# Reading the interface between a nanobody and an Xre family regulator

The target is an Xre family transcriptional regulator from Monoglobus pectinilyticus, possibly a single domain of it: MINKNNQQIIKTVLSEILLSKRKEYKLTQEAMAHKCHITCRSYVNLENAVSIPSTPTFINILIICDIDPGEFIKKLKNAGDYT

The starting binder is a 124-residue nanobody: QVQLVESGGGLVQAGGSLKVSCAASGRTFRIPIMAWFRQAPGKEREFVSGIRLIGLADYADSVKGRFTISRDNTKNTVSLQMDSLKPEDTAVYYCAATDNAGVRDYRPEDFDYWGQGTQVTVSS

Modelled complex:
């Protein structure tokens, strides 16, 4: 069951993964947004845990940034209470 | 309301090791960023290390390679393992936390919650 606290955890975990990937790629936020095919404002909102992407955008980000969905779920479980 | 309580400070010989810990209480969900700052007499409070919810860690250059930060999200605790300690590491060590996941520069004014501090003294 996902509630407001879990939505904030999802935003935070995704933001931290994106930050980690951007540092790995040595890209600016603008270049990362271009890589992900979204606006710079939208990317910044994701990296600051302000927004949750749409499902299509999320899937594109996972593919483009080589993010394993299983590891994403693992990090969510470690960061939140999904019991 | 979040309360931060530090423990583990003390006196140690140069070259030695010490672990300081911080427990957070007073709310139901995990804090996005937890960090350690320190303040030596006559100096400004300075960033030591920070750690994000998924374990991404940052370190001040002066401690990189010697200090290791970790967190336990089930207990909302953060720890700082300090190895190869030098007299210059002598300070009061403060635990800090913020709900703002957008913080990048680890300035003291960006942190919402602060502990009382624990003294670390490194003798020559």
């Amino acid at each position: 069951m996902i509630n407001k606290n879990n939505q904030q955890i999802i935003k935070t975990v995704l933001s931290e993964i994106l930050l980690s990937k951007r540092k790995e790629y040595k890209l600016t936020q603008e270049a990362m947004a271009h890589k992900c095919h979204i606006t710079c404002r939208s990317y910044v909102n994701l990296e600051n845990a302000v927004s949750i992407p749409s499902t299509p955008t999320f899937i594109n980000i996972l593919i483009i940034c080589d993010i394993d969905p299983g590891e994403f779920i693992k990090k969510l479980k470690n960061a939140g209470d999904y019991t | 309301q979040v309360q931060l309580v530090e423990s583990g400070g003390g006196l140690v010989q140069a070259g030695g090791s010490l672990k300081v810990s911080c427990a957070a209480s007073g709310r139901t969900f995990r804090i996005p960023i937890m960090a350690w700052f320190r303040q030596a007499p006559g100096k400004e409070r300075e960033f030591v290390s920070g750690i994000r919810l998924i374990g991404l860690a940052d370190y001040a250059d002066s401690v990189k390679g010697r200090f290791t930060i970790s967190r336990d999200n089930t207990k909302n605790t953060v720890s700082l393992q300090m190895d190869s300690l030098k007299p210059e590491d002598t300070a009061v060590y403060y635990c800090a936390a913020t709900d703002n996941a957008g913080v990048r520069d680890y300035r003291p004014e960006d942190f919402d919650y602060w502990g009382q501090g624990t003294q670390v003294t490194v003798s020559s």

The site is mostly helical. The binder's CDR2 loop lies against target Glu16 and its neighbours, with binder Asp58 forming a salt bridge to target Lys23. CDR1 touches target Asn5 and Thr12, while CDR3 reaches target Leu19, Glu47 and Asn48. Numbering runs sequentially along each chain, not by an antibody scheme, and all edits are in the binder. Every structure and effect here is computed, with nothing measured in a lab.

## 1. I31L, L53F and A101Y

Ile31 in CDR1 has no lasting target contact. Leu53 in CDR2 rests on target Thr12 and Ala79, its backbone hydrogen-bonded to Glu16, and Ala101 in CDR3 grazes target Asn48 and Ala49. What happens with I31L, L53F and A101Y together?

The mutant is predicted to strengthen binding and becomes the running best. Leu31 stays free, Phe53 keeps the old contacts, and Tyr101 lies against target Thr12, Asn48 and Ala49, hydrogen-bonding to Thr12. Binder Gly55 and Leu56 gain backbone bonds to target Glu16, and Leu56 reaches Leu19, though binder Ile54 leaves target Ile17 and Lys75. The rings may fill spare room, but no single edit can be credited.

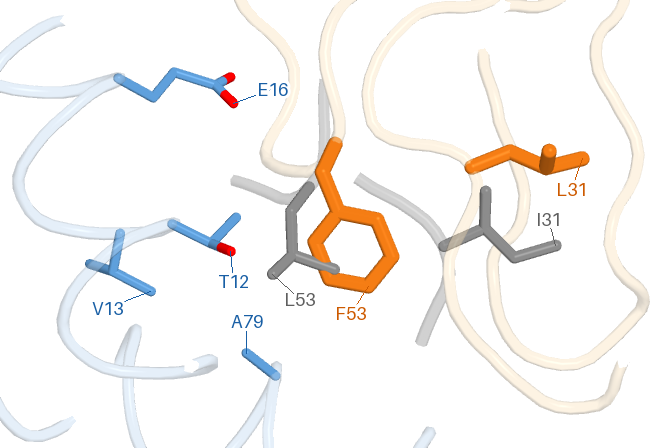
L53F and I31L near target Thr12, Val13, Glu16 and Ala79, with old side chains gray, new ones orange and target residues blue. Throughout, dashed lines are the polar contacts of just the one model drawn; the description keeps to bonds found in a majority of the models.

## 2. F53L, Y101G and R104Y

Phe53 and Tyr101 hold the contacts just described. Arg104 in CDR3 touches target Leu19, forms a salt bridge with Glu47 and hydrogen-bonds to Asn48, close to the similarly charged Arg22. How do F53L, Y101G and R104Y fare?

The modelled interaction gets much weaker, and no reliable pose emerges. Losing both rings at 53 and 101 is a plausible cause.

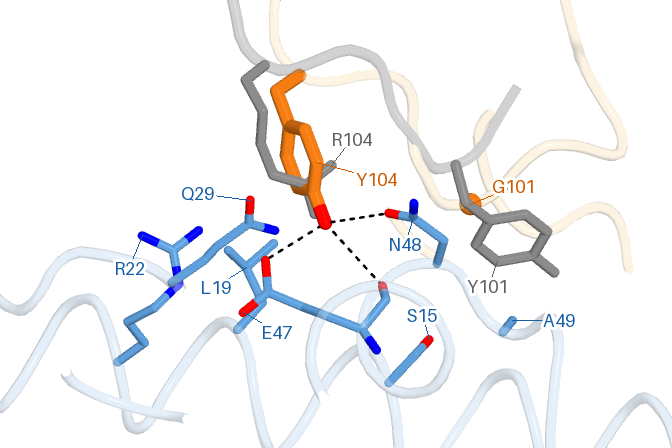
R104Y and Y101G near target Leu19, Arg22, Glu47, Asn48 and Ala49.

## 3. F29D, Y101G and R104N

Phe29 in CDR1 now lacks a regular partner, while Tyr101 and Arg104 both meet target Asn48. What follows from F29D, Y101G and R104N?

Predicted binding weakens sharply, leaving the pose uncertain. Glycine and asparagine probably cannot cover the surface that the longer CDR3 side chains did.

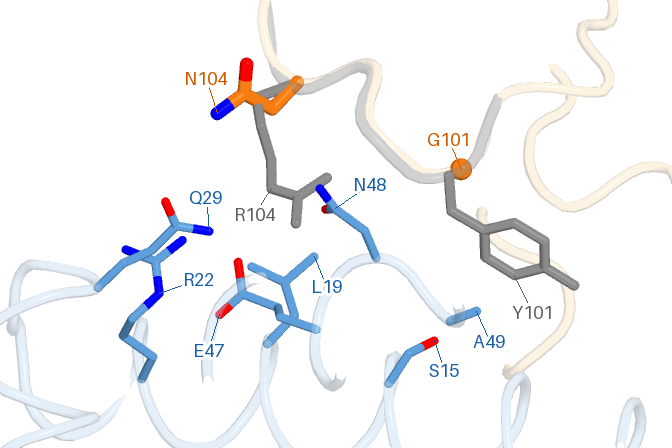
R104N and Y101G, overlaid on the earlier pose, near target Leu19, Glu47, Asn48 and Ala49.

## 4. R104Y

Arg104 pairs with target Glu47 but sits near target Arg22. What does R104Y do alone?

The modelled interaction is about unchanged, so arginine stays. Tyr104 still touches target Leu19 and hydrogen-bonds to Gln29, Glu47 and Asn48. These bonds, and relief from charge repulsion, may offset the lost salt bridge. This points to the other edits as the trouble in mutant 2.

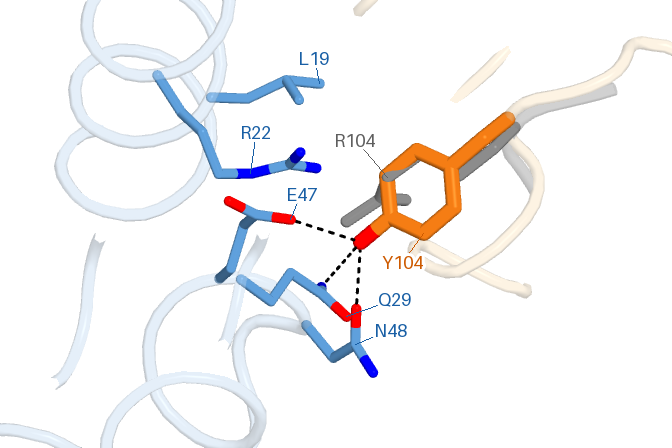
R104Y among target Leu19, Arg22, Gln29, Glu47 and Asn48.

## 5. F53G, G55N and L56I

Phe53, Gly55 and Leu56 all offer backbone hydrogen bonds to target Glu16, and Leu56 also lies on target Leu19 and Ser20. How does CDR2 respond to F53G, G55N and L56I?

This mutant is predicted to weaken binding greatly and has no trustworthy pose. Moving a glycine and branching a side chain near the backbone could reshape the loop around target Glu16, on top of losing the ring.

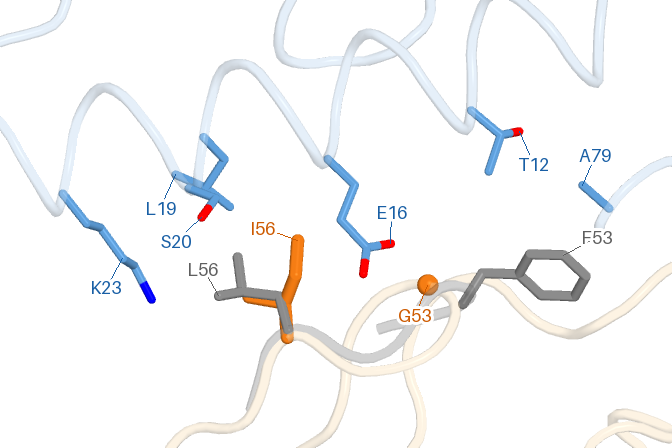
L56I and F53G, overlaid on the earlier pose, near target Thr12, Glu16, Leu19 and Ala79.

## 6. F29A

Phe29 touches target Asn5 in the starting design but has no stable contact in the running best. Does F29A matter?

It is predicted to weaken binding. Ala29 also makes no contact, and binder Ile54 regains target Lys75, so contacts do not explain the loss. The ring may support CDR1 from within.

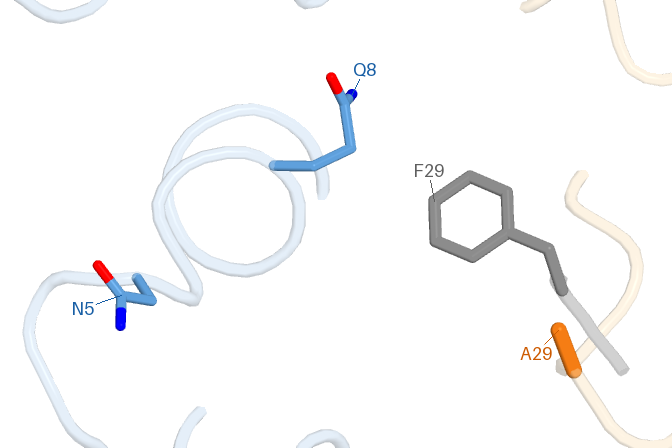
F29A near target Asn5 and Gln8.

## 7. P32Y, I33V and I54L

Pro32 and Ile33 in CDR1 have no consistent target contact. Ile54 sits on target Val13 and Glu16, bonding to the latter through its backbone. What comes of P32Y, I33V and I54L?

The modelled interaction gets much stronger, making this the running best. Tyr32 and Val33 stay off the target, while Leu54 keeps the old contacts and adds target Lys75. Binder Leu31 reaches target Thr83. Meanwhile Phe53 leaves target Thr12, Tyr101 loses its hydrogen bond there, and Leu56 leaves target Ser20. Leucine's shape may fit better, or CDR1 may settle differently; the mutant cannot separate these.

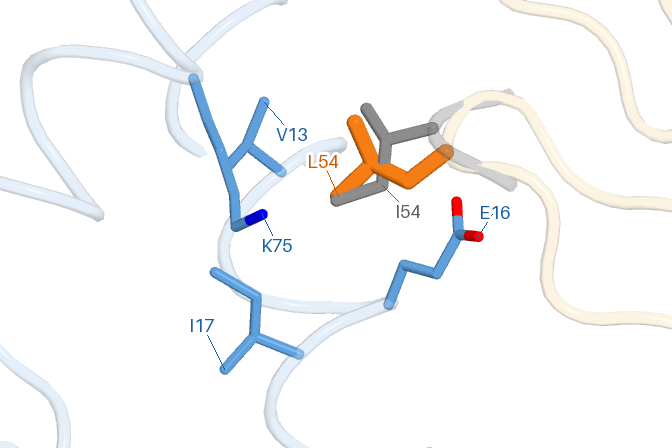
I54L near target Val13, Glu16, Ile17 and Lys75.

## 8. F53L

Phe53 now rests on target Ala79 and keeps its backbone bond to Glu16. What if F53L restores the starting residue?

Predicted binding becomes far weaker, with no dependable pose. Leucine holds a pose in the starting design, so the ring's larger surface seems to matter particularly in this edited setting.

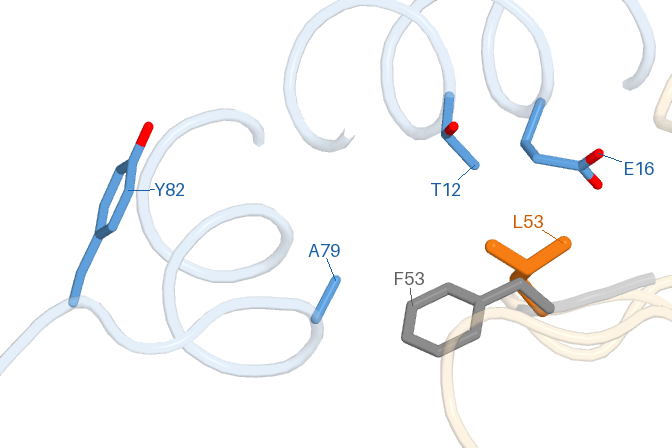
F53L near target Thr12, Glu16, Ala79 and Tyr82.

## 9. R27D, R30I and R104S

In CDR1, Arg27 has no persistent contact, while Arg30 lies on target Tyr82 and hydrogen-bonds to its backbone. Arg104 still meets target Leu19, Glu47 and Asn48. What is the effect of R27D, R30I and R104S?

The modelled interaction gets weaker. None of the new residues holds onto the target, although binder Leu56 regains target Ser20. The contacts lost at 30 and 104 probably contribute, in unknown shares.

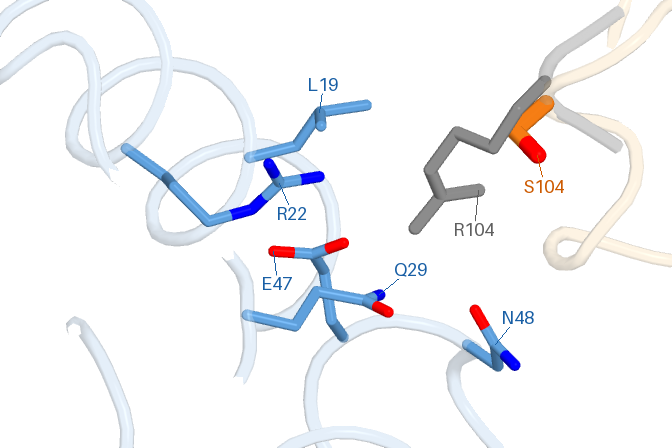
R104S near target Leu19, Arg22, Glu47 and Asn48.

## 10. R104W

Arg104 combines contact with target Leu19 and polar bonds to Glu47 and Asn48. Where does R104W lead?

It is predicted to weaken binding. Trp104 leans on target Leu19 and Glu47 without the salt bridge or hydrogen bond. Given tyrosine's earlier result, this position appears to need polar bonding as well as reach.

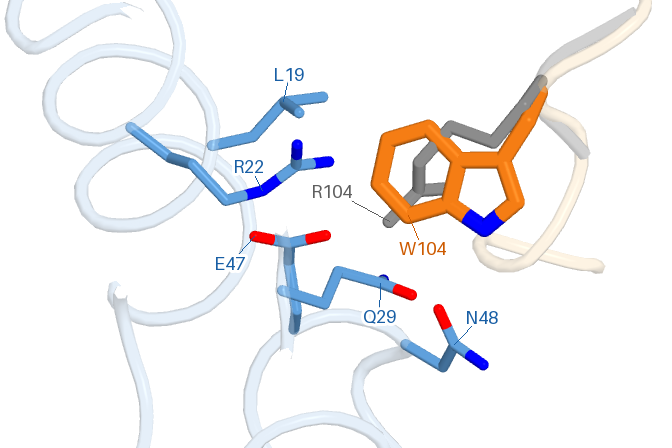
R104W among target Leu19, Arg22, Glu47 and Asn48.

## 11. G102H

Gly102 in CDR3 only brushes target Asn48. What does G102H change?

The modelled interaction gets far weaker, even though His102 presses against target Asn48 and binder Leu56 picks up target Ser20. The contacts offer no clear explanation. The loop may need glycine's small size or backbone freedom.

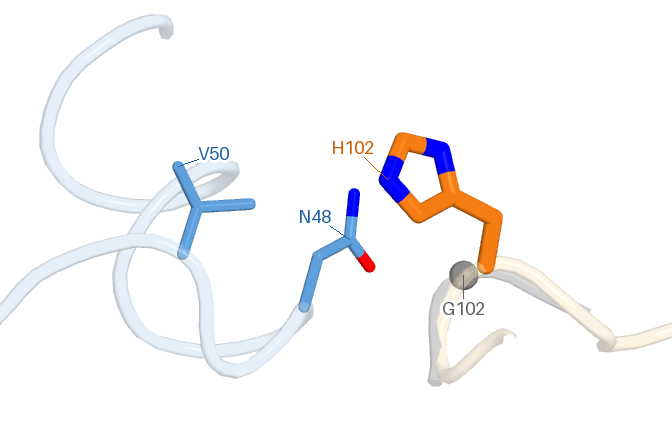
G102H near target Asn48 and Val50.

## 12. R52I, L54M and L56Y

Arg52 and Leu56 in CDR2 both lie against target Glu16 and Leu19, and Leu54 touches target Val13, Glu16 and Lys75. How do R52I, L54M and L56Y play out?

A large weakening is predicted, and the pose is unresolved. Removing a positive charge near target Glu16 while changing both leucines may spoil the loop's fit.

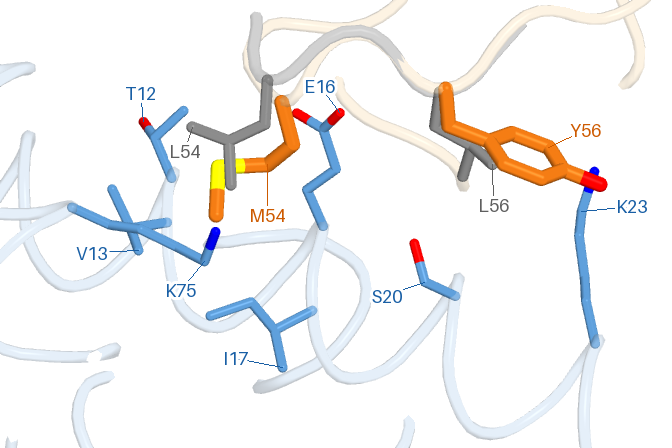
L54M and L56Y, overlaid on the earlier pose, near target Val13, Glu16, Ser20 and Lys75.

## 13. L31P, L54V and R104T

Leu31 touches target Thr12 and Thr83, Leu54 spans target Val13 to Lys75, and Arg104 pairs with target Glu47. What do L31P, L54V and R104T bring?

The mutant is expected to bind much more weakly and finds no convincing pose. Each edit shortens a contacting side chain, so all three loops may lose reach.

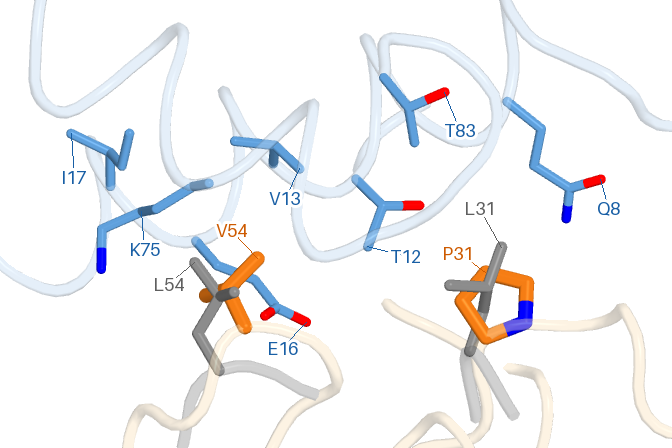
L54V and L31P near target Thr12, Val13, Glu16, Lys75 and Thr83.

## 14. R27K

Arg27 has no fixed partner on the target. Does R27K make a difference?

Predicted binding holds about level, and the running best keeps arginine. Lys27 also stays free, as might be expected of a charge-preserving swap at the interface's edge.

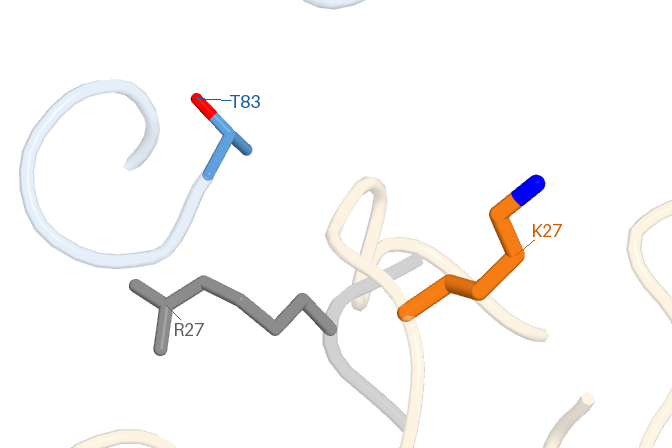
R27K near target Thr83.

## 15. R52G, F53L and Y101P

Arg52 covers target Glu16 and Leu19, Phe53 meets target Ala79, and Tyr101 lies on target Thr12, Asn48 and Ala49. What happens with R52G, F53L and Y101P?

The modelled interaction weakens greatly, without a credible pose. F53L alone does as much, so this says little about the other edits.

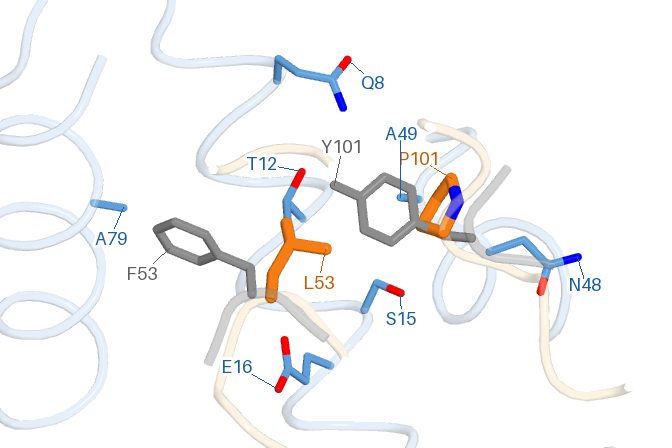
Y101P and F53L, overlaid on the earlier pose, near target Thr12, Glu16, Asn48 and Ala79.

## 16. D112Y

Asp112 in CDR3 makes no sustained contact with the target. What does D112Y do?

It is predicted to strengthen binding, and the mutant becomes the running best. Tyr112 does not engage the target either, so contacts leave the gain unexplained. An effect on CDR3's shape or the binder's charge is possible.

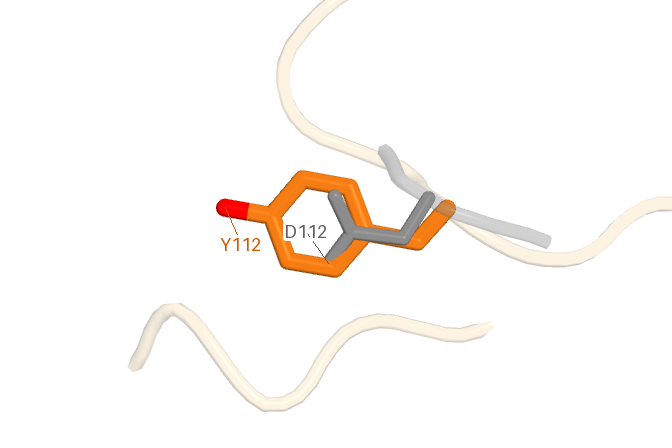
D112Y, with no target residue near enough to draw.

## 17. L31S, L56V and G102L

Leu31 now touches target Ile9 and Thr83, Leu56 lies on target Glu16 and Leu19, and Gly102 skims target Asn48. How do L31S, L56V and G102L turn out?

They are predicted to weaken binding severely, and no pose is well supported. Trimming the leucines may cost hydrophobic contact, while leucine at 102 may disturb the loop, as suspected for histidine.

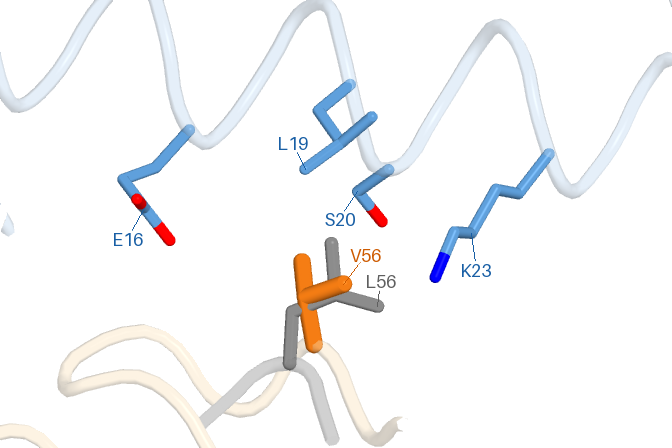
L56V near target Glu16, Leu19, Ser20 and Lys23.

## What the predictions favor

The best design overall is mutant 16: QVQLVESGGGLVQAGGSLKVSCAASGRTFRLYVMAWFRQAPGKEREFVSGIRFLGLADYADSVKGRFTISRDNTKNTVSLQMDSLKPEDTAVYYCAATDNYGVRDYRPEDFYYWGQGTQVTVSS

It carries I31L, P32Y, I33V, L53F, I54L, A101Y and D112Y. Its interface is modelled with confidence, and its predicted binding is much stronger than the starting design's.

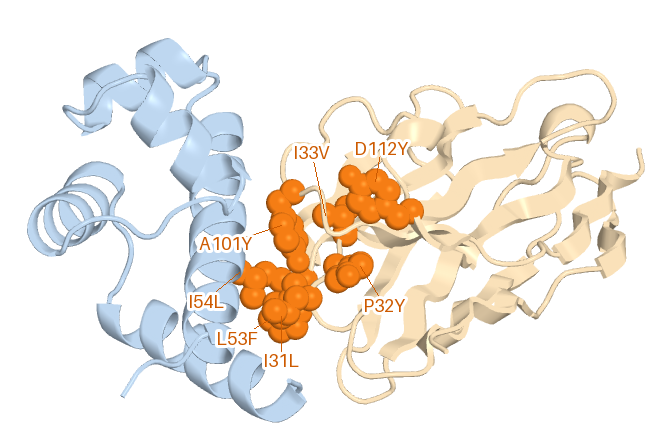
The whole final complex, with the target pale blue, the binder pale orange and side chains that differ from the start as orange spheres.

The predictions favor a CDR2 whose backbone, from 53 to 56, hydrogen-bonds to target Glu16. Phe53 supplies an aromatic face to target Ala79 and Tyr82, with direct support from a single edit. Leu54 covers target Val13, Ile17 and Lys75, and Arg52 and Leu56 cover target Leu19, though these are only tested in combinations. Binder Asp58 keeps its untested salt bridge to target Lys23.

In CDR3, the favored pattern is a large ring at 101 against target Thr12, Asn48 and Ala49 (also judged only in combinations), glycine at 102, and a long, hydrogen-bonding arginine or tyrosine at 104 facing target Glu47 and Asn48. At the target's C-terminal end, binder Arg27 and Leu31 meet Thr83, while binder Arg30 and framework Asn73 and Thr74 meet Tyr82. Phe29 and Tyr112 are favored without steady target contact.

The predictions argue against shrinking Phe29 or Phe53, adding bulk at 102, giving up polar bonds at 104, and replacing several contacting CDR2 residues at once.